Nanobody mutations against a Citrobacter LuxR-type protein

This site posed a problem of mixed chemistry: exposed nonpolar side chains lay among charged and polar groups, which are costly to bury without a partner. The target was an HTH luxR-type domain-containing protein from Citrobacter, and the binder was a nanobody. All structures and outcomes were computed predictions rather than measurements.

Target sequence: MSKAIFFGDNYYTWLGMKNILRGTSIFYGIQYYATDLPPSSLPAVQNNDYLIIHPVQADILKYASIIRRLSSRSSLRLFVLTDAETFAVFQAICGMQMHFLDHTLSLDALHRRVTHLISNKNTSRPLDNAISVNEFNVMMMYSRGWSLTSIATIAHKSEKTIGTYKSNIAKKLGYRNTHLKYRLFHYR

Starting nanobody: QVQLVESGGGLVQPGGSLRLSCVASGFSSEKYASIYSGWFRQAPGKEREGLSRIYSGGGGYTSYSDSVKGRFTISRDNAKNTVYLQMNSLKPEDTAVYYCARRVLDLDDDRPKYYWGQGTQVTVSS

Computed backbone of the complex, before any changes:
Amino acid sequence: MSKAIFFGDNYYTWLGMKNILRGTSIFYGIQYYATDLPPSSLPAVQNNDYLIIHPVQADILKYASIIRRLSSRSSLRLFVLTDAETFAVFQAICGMQMHFLDHTLSLDALHRRVTHLISNKNTSRPLDNAISVNEFNVMMMYSRGWSLTSIATIAHKSEKTIGTYKSNIAKKLGYRNTHLKYRLFHYR
Amino acid sequence: QVQLVESGGGLVQPGGSLRLSCVASGFSSEKYASIYSGWFRQAPGKEREGLSRIYSGGGGYTSYSDSVKGRFTISRDNAKNTVYLQMNSLKPEDTAVYYCARRVLDLDDDRPKYYWGQGTQVTVSS
């Protein structure tokens, strides 16, 4: 008995997704959640539940934190409505196989894509060479503007080790180390 | 079958200019979503170095490595499915094999993948 959850912070995107889902098995049961909820208010999930996410690039780490938490004990079916660049980054940060829903497609094309993906019943699996828990924590601290020295102190690691984490993160995301902060957090 | 073909390499004197081209074929929109195109180079005995990228979305955002910023310019012509690298103020240390690359999302498995051209030699020598 699988349920469906939509995570996003744009209500009109949610309404569009509901319309896309008309006639699918998950339409009547799908629930909408904004991402500003405290951890205790996040929905309970079970194996084979559907999670449809619309991440915006400026908040990509906020969405990833939620997904990493929900996926830690349950095998979910993860669909991501976004552009190709944001999808590639988000999938790598979450460390889970996900399914791409290209937000530029027509409603009919998105409906056909979603219907196909639902019929496949495969749950998302962990990716090889995924962002580790330690690497993710370093990303979170780095995104808040912390220096390597401060991150090293809090993580109980050397600055050399934190520098290595930054380089590995950039490689896994397909960014240059010098552009990691800019690309992830849309500082322009 | 996807293919990237570079051209425009050759021998040039220091301070000279070259324009590299990369023609892409076989990237069906039903099978691939483009993320970016880019230029890389590899000198003998060195690791492959990323030089520049041009992204498919976001109005064509570009980025450059520090070693080439201000001297090299990436551009594209979508009608010709071609990406360019204009190289000015060339130095002997720019001597390398230059590779075009495209990063795509493979729509069959939703995984990002790289495709590479065969490379074109650039030699900067007096």

Numbering ran sequentially along each chain, without an antibody scheme. Every mutation was made in the binder, on the current lead, which was initially the starting nanobody.

Trial 1. Ile35→Gly/Tyr36→Thr changed CDR1, where Ile35 rested against target Ala84 and Glu85, and Tyr36 grazed target Gly174. Interaction was predicted to be strongly disfavoured, and the pair was dropped. The variant could not be placed reliably. Glycine may have removed packing and loosened the loop, although losing the tyrosine ring could also have mattered.

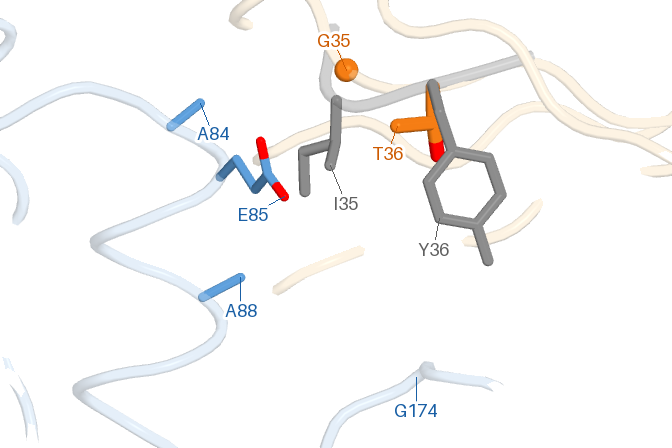
Ile35→Gly/Tyr36→Thr overlaid on the earlier pose, with old side chains gray, new ones orange, and target Ala84, Glu85, Ala88 and Gly174 blue. Only one of the repeated predictions is pictured each time, with dashes for its possible hydrogen bonds; the text counts only contacts that most of the models share.

Trial 2. Ala33→Phe/Asp110→Thr altered CDR1 and CDR3. Ala33 brushed target Ala84 and Phe100. Asp110 lay against target Phe87, His99 and Phe100, formed a salt bridge with Arg113, and hydrogen-bonded to His99, the Phe100 backbone and, through its own backbone, Gln91. Predicted engagement waned sharply, and no dependable pose emerged. Losing the carboxylate was a plausible cause, as was crowding by the new ring.

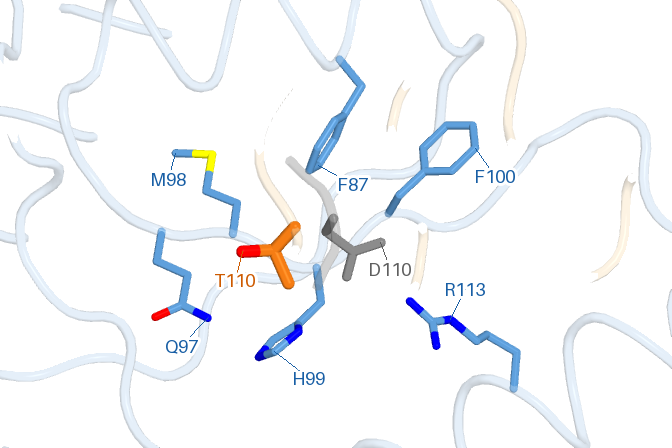
Asp110→Thr overlaid on the earlier pose, near target His99, Phe100 and Arg113.

Trial 3. Leu105→Phe/Asp110→Leu enlarged a CDR3 residue touching target Phe87 and Phe100 and replaced the partner of target Arg113. The variant was expected to fall far short of the current lead in binding. Its position was uncertain. Leucine's side chain could offer neither charge nor hydrogen bonds, and phenylalanine may have fitted poorly.

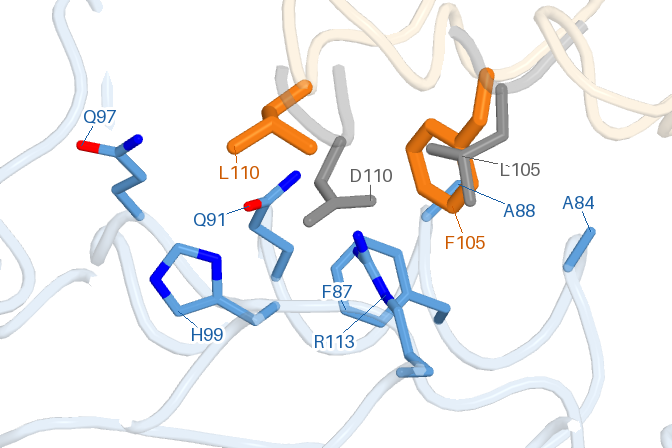
Leu105→Phe/Asp110→Leu overlaid on the earlier pose, near target Phe87, His99 and Arg113.

Trial 4. Tyr55→His/Asp110→Thr changed the same aspartate along with a CDR2 ring that leaned on target Glu85. Modelled interaction was heavily disfavoured, with no trustworthy placement. Threonine had now fared badly alongside two different mutations, which pointed toward position 110.

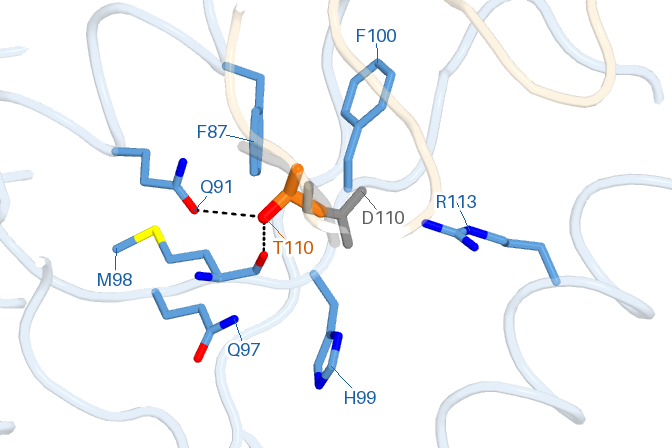
Asp110→Thr with target Gln91, His99, Phe100 and Arg113.

Trial 5. Arg103→Lys/Asp110→Asn made two conservative CDR3 changes. Arg103 skimmed target Leu173 and Gly174, while Asp110 paired with target Arg113. Computed engagement fell steeply, and the pose was unresolved. Asparagine resembles aspartate in shape but is neutral, suggesting that charge mattered, though the lysine's effect was not separated.

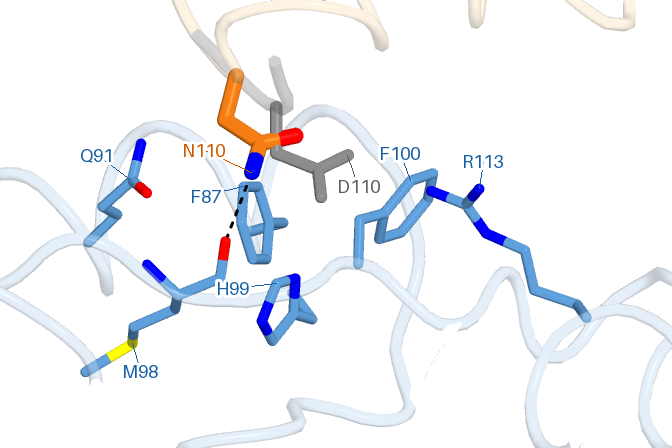
Asp110→Asn with target Phe87, His99 and Arg113.

Trial 6. Asp110→Tyr/Tyr114→Asp removed the acid facing target Arg113 and added one at a CDR3 position without steady target contact. Binding was expected to be far weaker, so the starting nanobody remained the current lead. No reliable complex emerged. An acid elsewhere in the loop apparently could not compensate.

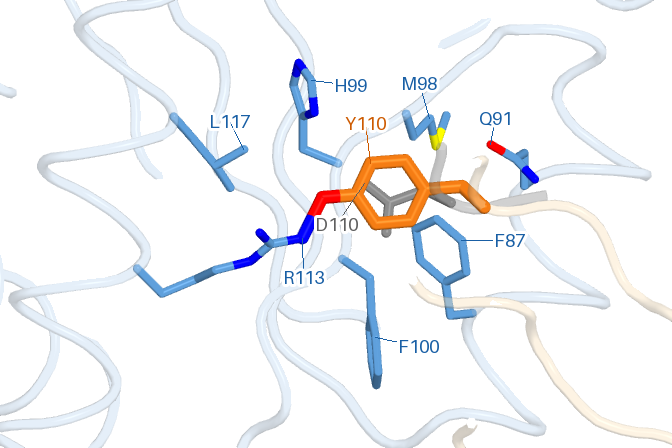
Asp110→Tyr with target His99, Arg113 and Leu117.

Trial 7. Tyr61→Arg/Asp109→Asn replaced a CDR2 ring lying against target Tyr182 and Arg183, and a CDR3 acid grazing target Gln97. Interaction was predicted to be favoured, and both mutations were carried forward. Arg61 formed a salt bridge with target Glu85, while Asn109 still only grazed Gln97. The bridge probably outweighed both the nearby positive charge of target Arg183 and the loss of binder Asp110's hydrogen bond to target His99.

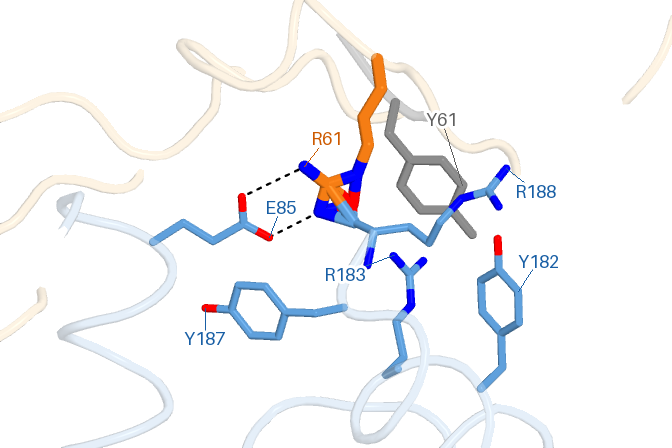
Tyr61→Arg with target Glu85, Tyr182 and Arg183.

Trial 8. Ser28→Thr/Arg61→Tyr changed a CDR1 residue without lasting target contact and the arginine paired with target Glu85. Modelled engagement waned. Thr28 stayed uninvolved, binder Tyr61 and Tyr55 met target Arg183, and binder Arg103 gained a hydrogen bond to the backbone of target Leu173. These additions apparently did not repay the lost salt bridge.

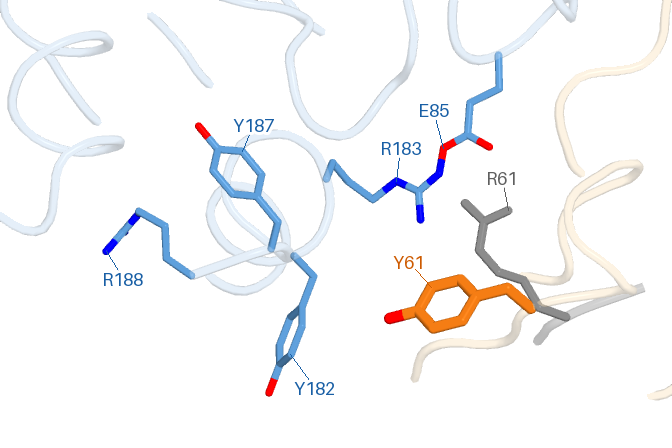
Arg61→Tyr with target Glu85, Tyr182 and Arg183.

Trial 9. Ile35→Tyr/Pro112→Thr altered two contacts with a target helix, Ile35 at its Ala84 and Glu85, and CDR3 Pro112 at its Ala88. The variant was expected to trail the current lead in binding by a wide margin, and it had no credible pose. Tyrosine may have been too bulky, or the loop may have needed proline's rigidity.

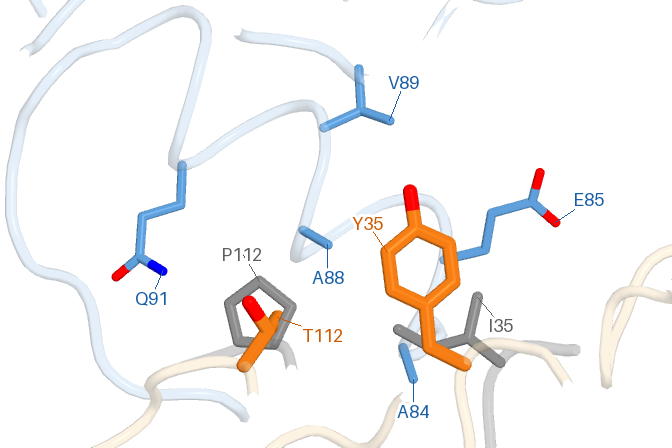
Ile35→Tyr/Pro112→Thr with target Ala84, Glu85 and Ala88.

Trial 10. Tyr55→Asn/Arg61→Tyr changed both CDR2 residues touching target Glu85. Under this pair, computed interaction was disfavoured. Asn55 hydrogen-bonded to Glu85, but Tyr61 found no steady partner. A neutral hydrogen bond seemed an inadequate substitute for ring packing plus a charge pair.

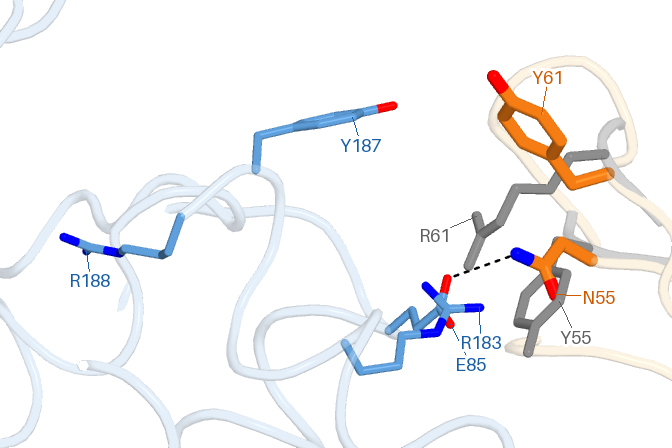
Tyr55→Asn/Arg61→Tyr with target Glu85 and Arg183.

Trial 11. Leu105→Ile/Asp110→Glu reshaped the leucine, now against target Ala84, Phe87 and Phe100, and lengthened the acid paired with target Arg113. Predicted engagement intensified, and the variant became the current lead. Ile105 kept those contacts and added target Ala88. Glu110 no longer lay against the target phenylalanines, but retained the salt bridge and the bonds to Gln91 and Phe100, and restored the His99 hydrogen bond. Earlier branching may have suited the helix, while glutamate, unlike previous replacements at 110, preserved the charge.

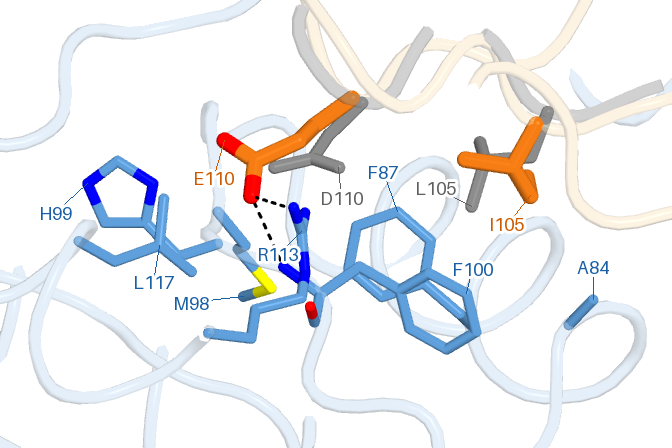
Leu105→Ile/Asp110→Glu with target Ala84, Phe87, His99, Phe100 and Arg113.

Trial 12. Arg61→Tyr/Glu110→Asp reverted the partners of target Glu85 and Arg113. Binding was expected to fall far below that of the current lead. Tyr61 merely brushed target Arg183. Asp110 kept glutamate's polar contacts, and the backbone of binder Leu107 gained a hydrogen bond to target Arg113. The missing Glu85 bridge was the likeliest cause, although the contacts did not explain the size of the drop.

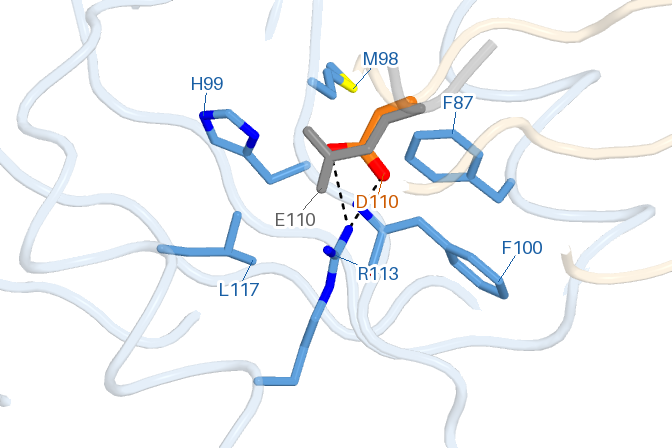
Glu110→Asp with target His99, Phe100 and Arg113.

Trial 13. Ser34→Thr/Ile105→Leu changed a CDR1 serine skimming target Ala84 and the isoleucine covering target Ala84, Phe87, Ala88 and Phe100. Interaction was predicted to be disfavoured. Thr34 remained marginal and Leu105 lost Ala88, though binder Glu110 gained contact with target Phe87. This supported a preference for isoleucine without excluding a cost from threonine.

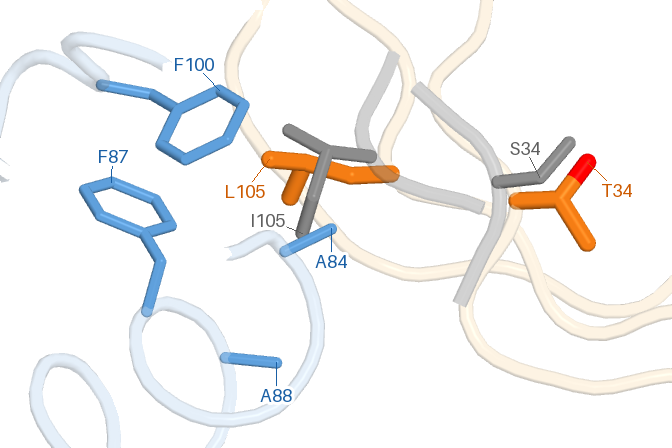
Ser34→Thr/Ile105→Leu with target Ala84, Phe87, Ala88 and Phe100.

Trial 14. Asn109→Asp/Tyr114→Thr changed two CDR3 residues that had no steady target contact in the current lead. Computed engagement intensified, and both mutations were kept. Neither new residue touched the target consistently, so contacts did not explain the gain. Loop shape or overall charge may have contributed.

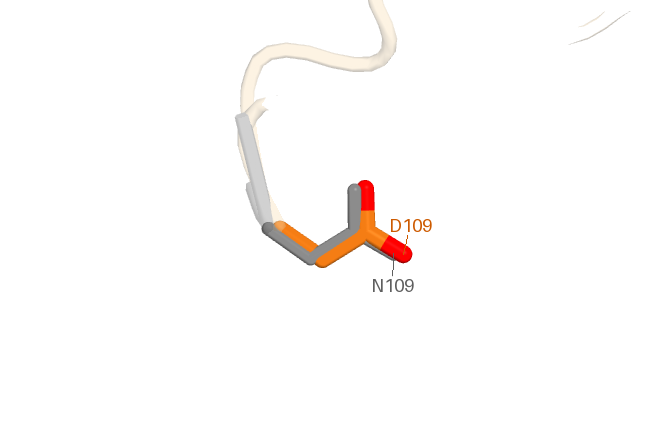
Asn109→Asp, with no target residue near enough to draw.

Trial 15. Ala33→Val/Arg61→Tyr enlarged an alanine now resting on target Phe100 and replaced the partner of target Glu85. The variant was expected to fall far short of the current lead in binding. Val33 reached target Ala84 as well as Phe100, but Tyr61 made no lasting contact. Every return to Tyr61 had lost ground, implicating the salt bridge, though valine may have added strain.

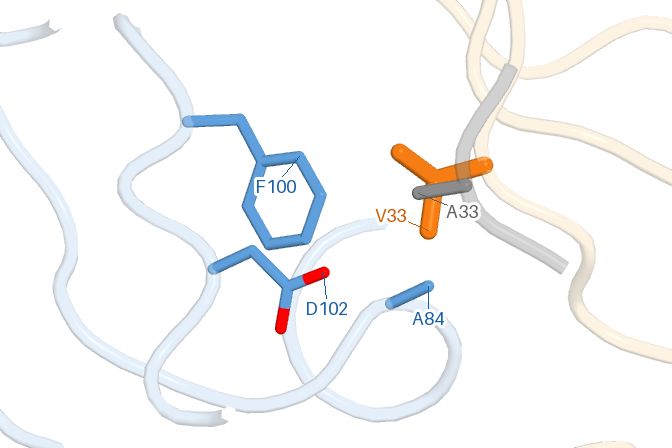
Ala33→Val with target Ala84, Phe100 and Asp102.

Trial 16. Ile35→Thr/Tyr55→Ile changed two residues lying against target Glu85, the first also touching Ala84. Modelled interaction was strongly disfavoured. Both replacements kept those contacts, but the nanobody shifted. Binder Arg53 took over the Glu85 bridge, Arg61 moved onto target Tyr187, and binder Pro112 left target Ala88. The original side chains may have helped set the binder's orientation.

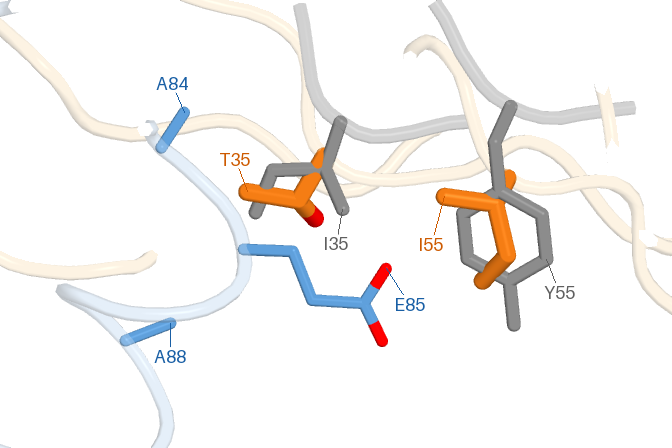
Ile35→Thr/Tyr55→Ile with target Ala84, Glu85 and Ala88.

The best design came from trial 14 and carried Tyr61→Arg/Leu105→Ile/Asp110→Glu/Tyr114→Thr, with position 109 back at aspartate. Its interface was confidently modelled, and its predicted binding was far better than the starting nanobody's.

Final sequence: QVQLVESGGGLVQPGGSLRLSCVASGFSSEKYASIYSGWFRQAPGKEREGLSRIYSGGGGRTSYSDSVKGRFTISRDNAKNTVYLQMNSLKPEDTAVYYCARRVIDLDDERPKTYWGQGTQVTVSS

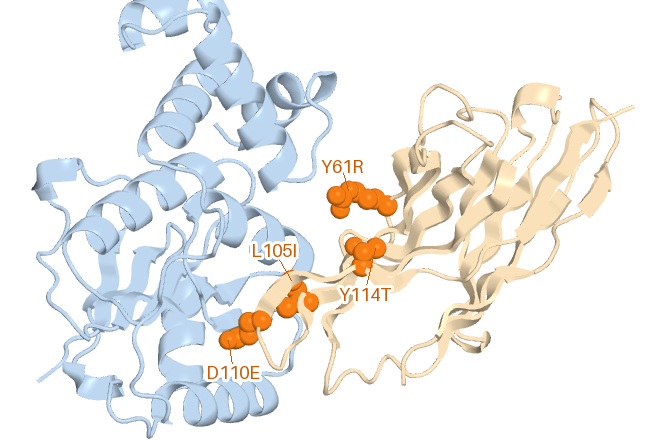
The whole final complex, with the target pale blue, the binder pale orange and side chains differing from the start as orange spheres.

The predictions favoured two complementary charges around a nonpolar contact patch. Binder position 110 suited an acid, glutamate in the best design, facing target Arg113, His99 and the Phe100 backbone. Position 61 suited arginine, paired with target Glu85. Binder Ile105 covered target Ala84, Phe87, Ala88 and Phe100, supported by binder Ala33, Ile35, Tyr55, Leu107 and Pro112. Binder Asp109 and Thr114 were favoured together without steady contacts.

The predictions argued against neutral residues at 110, tyrosine at 61, larger residues at 33, and disturbing Ile35, Tyr55 or Pro112. Because mutations always came in pairs, these preferences remained inferences, best supported at positions 61 and 110.